Student: The target is a flavodoxin domain-containing protein from Verrucomicrobiota.

Target sequence: MKLTVIYGTETGNCKGVAAKVAKKAEKNGVEIEVLDFADYDVDQLASIDNPLLIIISTWDDGAPPPKCVESFNKLMAREEALTNLHYTVLALGDTEYPLFCECGKQVDAKLSELGATKLLERTDLGSEFMVTYIGWSKRFWKTLAGVFGKTA

Starting minibinder: NNSDDEDSDFSEEELREATRAIRQLNARLVRTVPIATAIARHERILRQFIKDGVSRRLRQVLIDHIEDLRRRQQ

Predicted starting complex, target first:
Amino acid sequence: MKLTVIYGTETGNCKGVAAKVAKKAEKNGVEIEVLDFADYDVDQLASIDNPLLIIISTWDDGAPPPKCVESFNKLMAREEALTNLHYTVLALGDTEYPLFCECGKQVDAKLSELGATKLLERTDLGSEFMVTYIGWSKRFWKTLAGVFGKTA
Amino acid sequence: NNSDDEDSDFSEEELREATRAIRQLNARLVRTVPIATAIARHERILRQFIKDGVSRRLRQVLIDHIEDLRRRQQ
């Protein structure tokens, strides 16, 4: 049982959430791979054969985190299908910005457009994310337990 | 009794960490927003926890904060 987490952050919030997911994966006996979107080769998405969690924040005017701009733009330009990909997006944002969680929305829409299978509807977390994460974590791990239980 | 509990997805350590996060949120809201706003924020989170089936222990922490904040309005 393996989970891949790709996080996109500038200030560390998404990395911190990824660390919480990794700690829970260890307790659940799930192999974990945590990757920084800023350094990730988007072409490798086609090689993922296990569940994928993308945790990404949104910056000014709906922009991706500055470190992630190149990777984000490459994903948005991709035309090749990702039909073997099974994923969910956890989006972090700030309700003070008019394009709340826009990058997470764009990633979710793009992966769906490319034929990826959504395991759980995207969740958008605001400034209270350290608390609102708790409810998401329950839903996420219940979903993964169902996915891993179907491996016959 | 623990096998059928809504808390079965969380260890005692995880419940303590989550409780700490909820208490830290309350402390921050009390410092930074009007009491009525702090109550509304707690109530929104509580509704989401109910929808998600989050443990009764964690929901009770939110409820206790709401009751305390309401007492402070008096």

Tutor: All structures and binding effects here are computed, and would need experiments to confirm them.

Student: The first variant is Leu25→Glu, in the binder's first helix, where leucine rests against the target's Glu128 and Val131. What happens?

Tutor: It is predicted to diminish binding, so the starting design remains the incumbent. The variant has no reliable placement on the target. Glutamate probably suits neither neighbor, bringing like charge to Glu128 and a polar group to hydrophobic Val131.

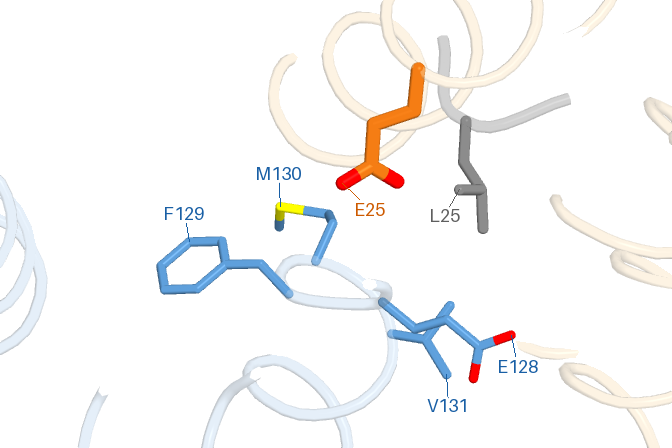
Leu25→Glu near target Glu128, Phe129, Met130 and Val131, with the old side chain gray, the new one orange and target residues blue. The close-ups each come from a single predicted structure, whose polar contacts are dashed; the text counts only contacts that most of the models share.

Student: What about Ala18→Gln, in the same helix? The alanine touches the target's Ile134.

Tutor: That brings a large predicted gain, and this variant becomes the incumbent. Gln18 still meets Ile134, while the binder's Ile45 picks up contact with target Thr132. The longer side chain may fill the space better while keeping its polar tip in water.

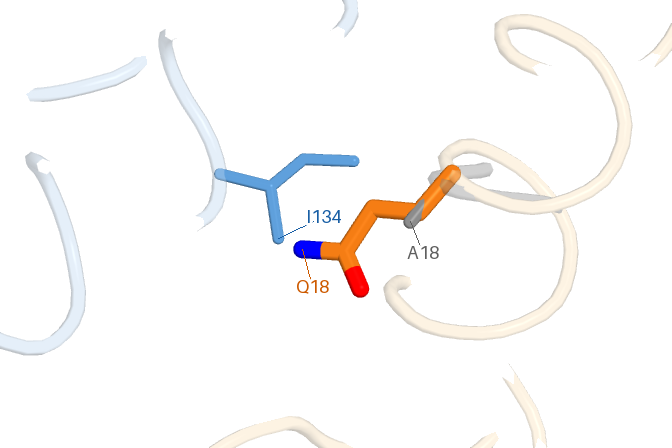
Ala18→Gln beside target Ile134.

Student: Arg16, also in the first helix, has no lasting contact with the target. How does Arg16→Gln fare?

Tutor: It is predicted to be neutral, and the incumbent stays. Glutamine makes no regular contact either, so this charge seems to matter little.

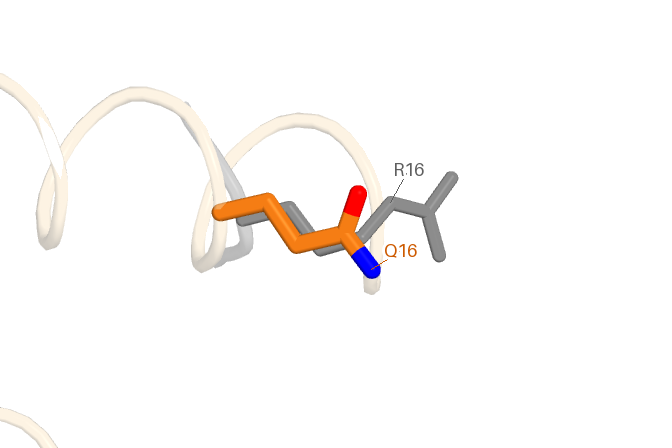
Arg16→Gln, with no target residue near enough to draw.

Student: And Gln18→Leu, replacing the glutamine that lies against target Ile134?

Tutor: The predicted loss is large, so Gln18 is kept. Leucine still touches Ile134, but the binder's Arg44 loses its salt bridge to Glu128. Binder Glu14 also stops nestling against Lys24 and gains a bridge to Lys27. Perhaps the branched side chain shifts how the binder sits. Added hydrophobicity alone doesn't seem to be what this position needs.

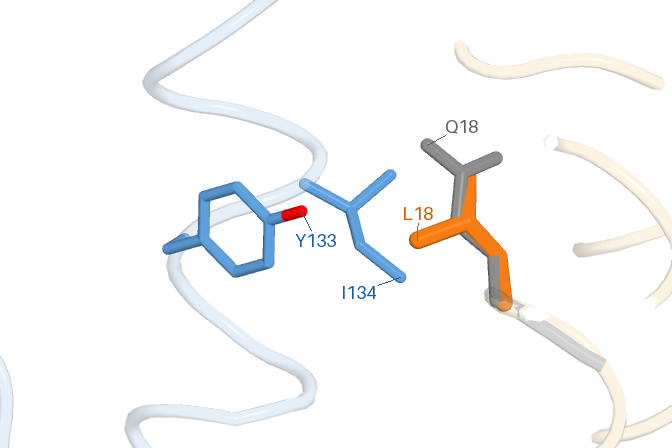
Gln18→Leu near target Tyr133 and Ile134.

Student: In the incumbent, Glu17 of the first helix forms a salt bridge with the target's Lys23. What does Glu17→Val do?

Tutor: It is predicted to be damaging and is not adopted. Valine has no persistent target contact, presumably because it lacks both the reach and the charge to engage the lysine.

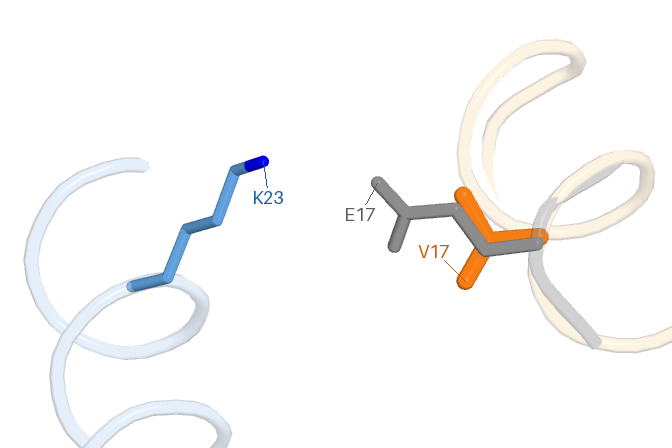
Glu17→Val with target Lys23.

Student: One helical turn earlier, Glu14 lies along the target's Lys24 and pairs with its charge. What about Glu14→Leu?

Tutor: Binding is predicted to diminish, so Glu14 stays. Leucine only grazes Lys24. In the binder's preceding loop, Asp9 loses its backbone hydrogen bond to Lys24 and its salt bridge to Lys138, and Phe10 leaves Ile134. The glutamate may therefore help hold that loop in place.

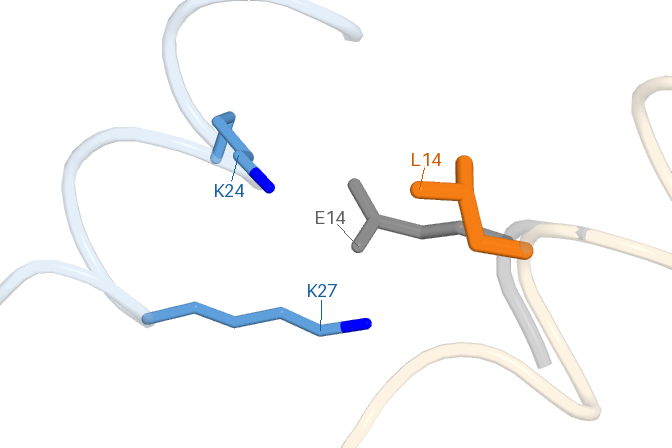
Glu14→Leu near target Lys24 and Lys27.

Student: Phe49, in the binder's second helix, covers the target's Val131 and Ile134. How does Phe49→Leu compare?

Tutor: It is predicted to be very damaging, and the incumbent stands. Leucine loses Val131 and just brushes Ile134. The binder's Gln18 gains a hydrogen bond to the backbone of target Met130, and its Ala21 settles against that residue, but these apparently cannot compensate. The broad ring probably spans a surface that leucine cannot.

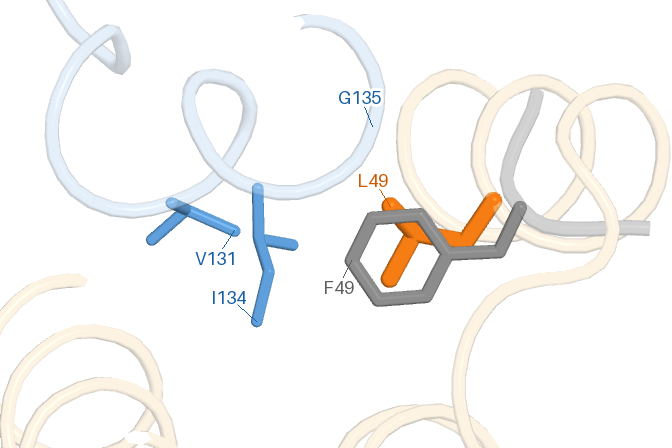
Phe49→Leu beside target Val131, Ile134 and Gly135.

Student: What about Glu17→Ile, at the position that pairs with target Lys23?

Tutor: A predicted loss, so Glu17 is retained. Isoleucine finds no stable partner, although the binder's Ala21 gains contact with Met130. As with valine, the missing salt bridge is a likely cause, though both branched residues also favor helices less than glutamate does.

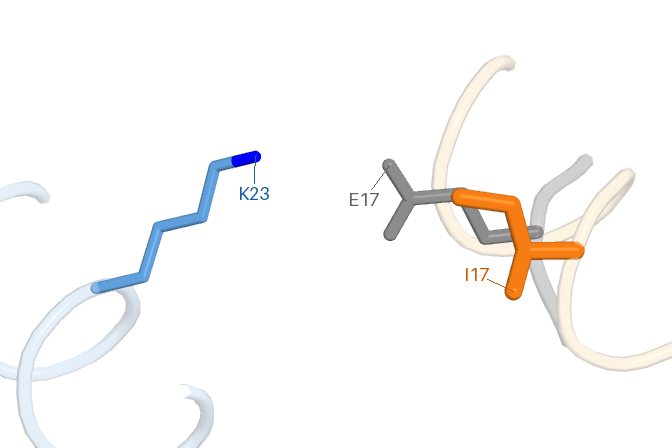
Glu17→Ile with target Lys23.

Student: Ile22, in the first helix, sits against the target's Val131. What follows from Ile22→Gln?

Tutor: Binding is predicted to diminish sharply, and Ile22 stays. No dependable bound arrangement emerges, so new contacts can't be assigned. A plausible explanation is that an amide pressed against valine gives up water without finding a hydrogen-bonding partner.

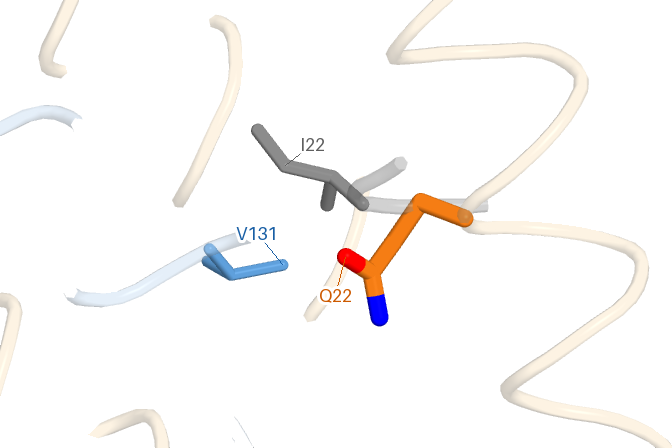
Ile22→Gln near target Val131, with the variant overlaid on the earlier design's pose.

Student: Farther along that helix, Arg28 has no consistent target contact. And Arg28→His?

Tutor: Predicted binding is essentially unchanged, as is the incumbent. Histidine doesn't engage the target either, suggesting that this position lies outside the working interface.

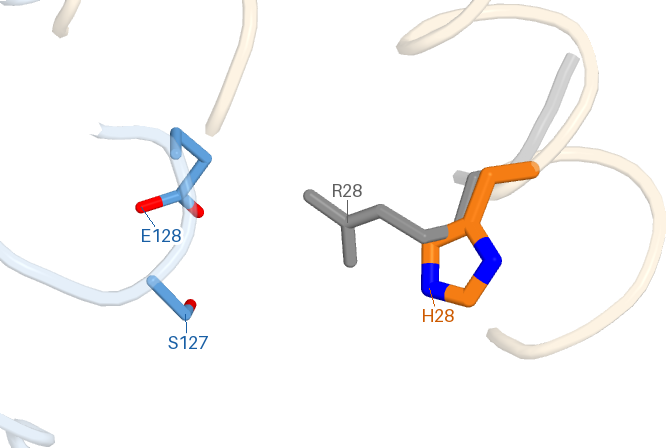
Arg28→His with target Ser127 and Glu128.

Student: Val54, in the loop after the second helix, contacts the target's Ile134. What does Val54→Ala give?

Tutor: A large predicted loss, so it is set aside. The variant's position on the target becomes uncertain. Alanine is probably too short to reach Ile134, which would make this loop contact an important anchor.

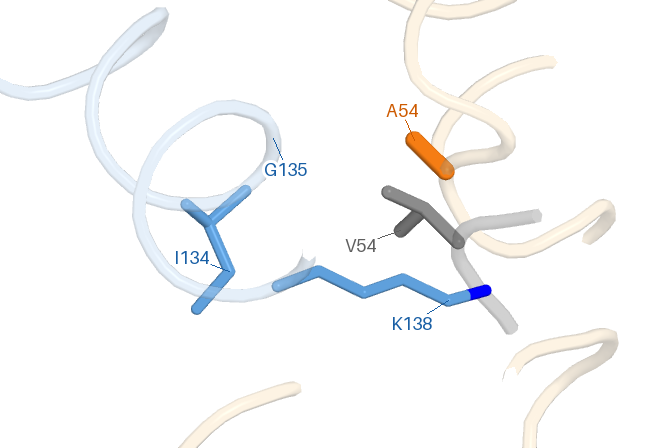
Val54→Ala near target Ile134, Gly135 and Lys138.

Student: How about Leu25→Trp, where leucine meets target Glu128 and Val131?

Tutor: It is predicted to be tolerated, without displacing the incumbent. Tryptophan keeps both contacts, and the binder's Ile22 now also reaches Ile134. Taken with the glutamate variant, this suggests that the site prefers a hydrophobic side chain and has room for bulk without rewarding it.

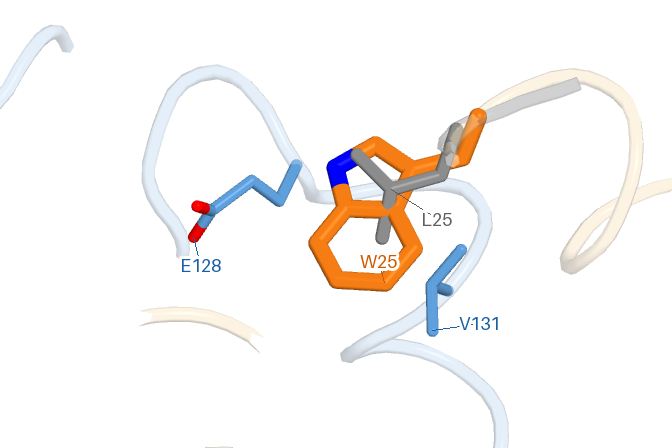
Leu25→Trp beside target Glu128 and Val131.

Student: Ala21, in the first helix, only skims the target's Met130 and Val131. What happens with Ala21→Asp?

Tutor: It is predicted to boost binding, making this the new incumbent. Aspartate lightly touches the same residues and also target Lys20. Attraction to that lysine could help, but no salt bridge appears, and such faint contacts don't fully explain the result.

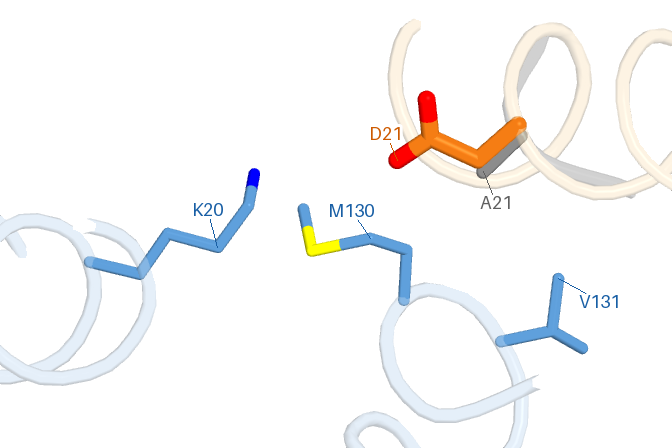
Ala21→Asp near target Lys20, Met130 and Val131.

Student: Asp4, in the binder's opening loop, makes no sustained target contact. What about Asp4→Ser?

Tutor: No appreciable change is predicted, and Asp4 stays. Serine likewise remains free of the target. An acidic residue seems to add little this close to the chain's end.

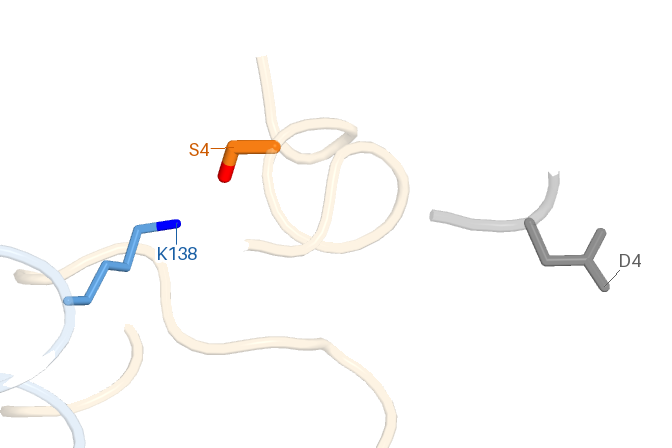
Asp4→Ser with target Lys138, the old binder overlaid on the new pose.

Student: Arg41, in the second helix, forms a salt bridge with the target's Glu128. How does Arg41→Ile do?

Tutor: The mutation is predicted to be tolerated, and the incumbent is kept. Isoleucine leans on Glu128 in place of the charge pair. Meanwhile, binder Asp7 gains a salt bridge to Lys138, and Asp9 stops resting against that lysine. The changes may offset one another, or the original bridge may be worth little, as is common for exposed ones.

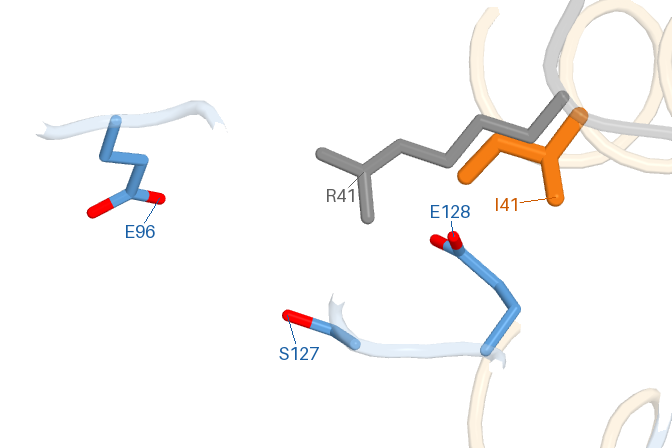
Arg41→Ile near target Glu96, Ser127 and Glu128.

Student: And Val54→Leu, at the loop residue touching target Ile134?

Tutor: It is predicted to be advantageous and becomes the incumbent. Leucine contacts Gly135 and Lys138 as well as Ile134, and the binder's Asp52 gains a backbone hydrogen bond with Lys138. Binder Phe49 loses touch with Ile134, and Asp52 no longer lies snugly against Arg139, though their salt bridge remains. With alanine, valine and leucine compared, longer hydrophobic reach seems to help here.

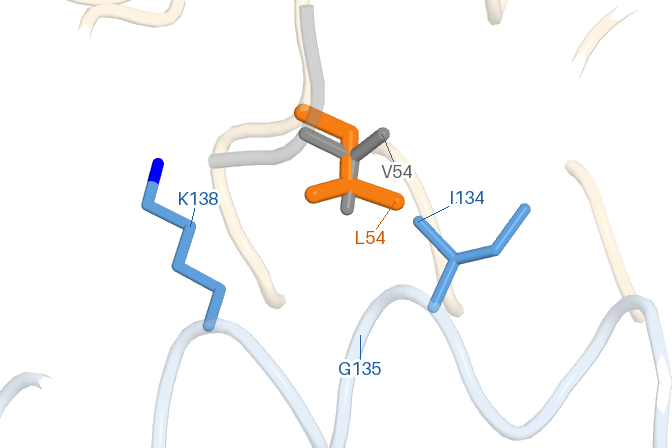
Val54→Leu beside target Ile134, Gly135 and Lys138.

Student: Which design comes out best overall?

Tutor: The one carrying Ala18→Gln, Ala21→Asp and Val54→Leu. It has a large predicted gain over the start and a confidently modelled interface.

Final sequence: NNSDDEDSDFSEEELREQTRDIRQLNARLVRTVPIATAIARHERILRQFIKDGLSRRLRQVLIDHIEDLRRRQQ

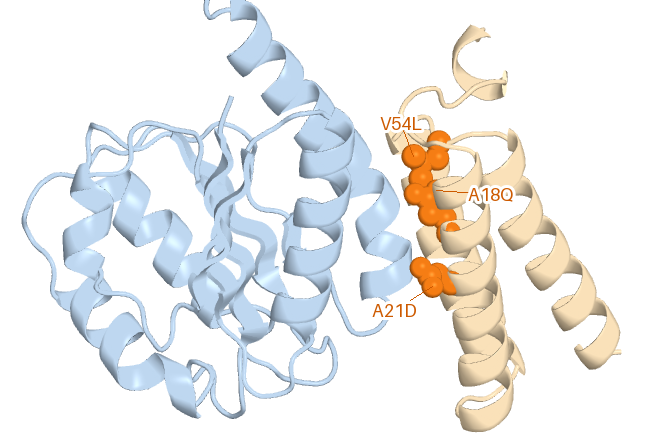
The final complex, with the target pale blue, the binder pale orange and side chains that differ from the start as orange spheres.

Student: So what does this target want from a binder?

Tutor: The predictions favor close hydrophobic cover of the target helix bearing Val131 and Ile134. The binder's Ile22, Leu25, Ile45 and Phe49 gather around Val131, while Phe10, Gln18 and Leu54 meet Ile134, though Phe10 and Ile45 have not been varied. Shape matters: phenylalanine is preferred to leucine at 49, leucine to smaller residues at 54, and glutamine to both alanine and leucine at 18. Position 25 accepts leucine or tryptophan.

Beside that patch, the predictions favor acidic binder residues facing the target's lysines. In the final model, Glu13 pairs with Lys23, Glu14 with Lys24, Glu17 now with Lys20, and Asp9 with Lys138, while aspartate is preferred to alanine at 21. Binder Arg41 and Arg44 pair with target Glu128, although Arg41 appears replaceable, and the substitutions at 4, 16 and 28 make little difference.

The changes to avoid, on these predictions, are polar or acidic replacements at 22 and 25, smaller side chains at 49 and 54, leucine at 18, and hydrophobic residues in place of Glu14 or Glu17.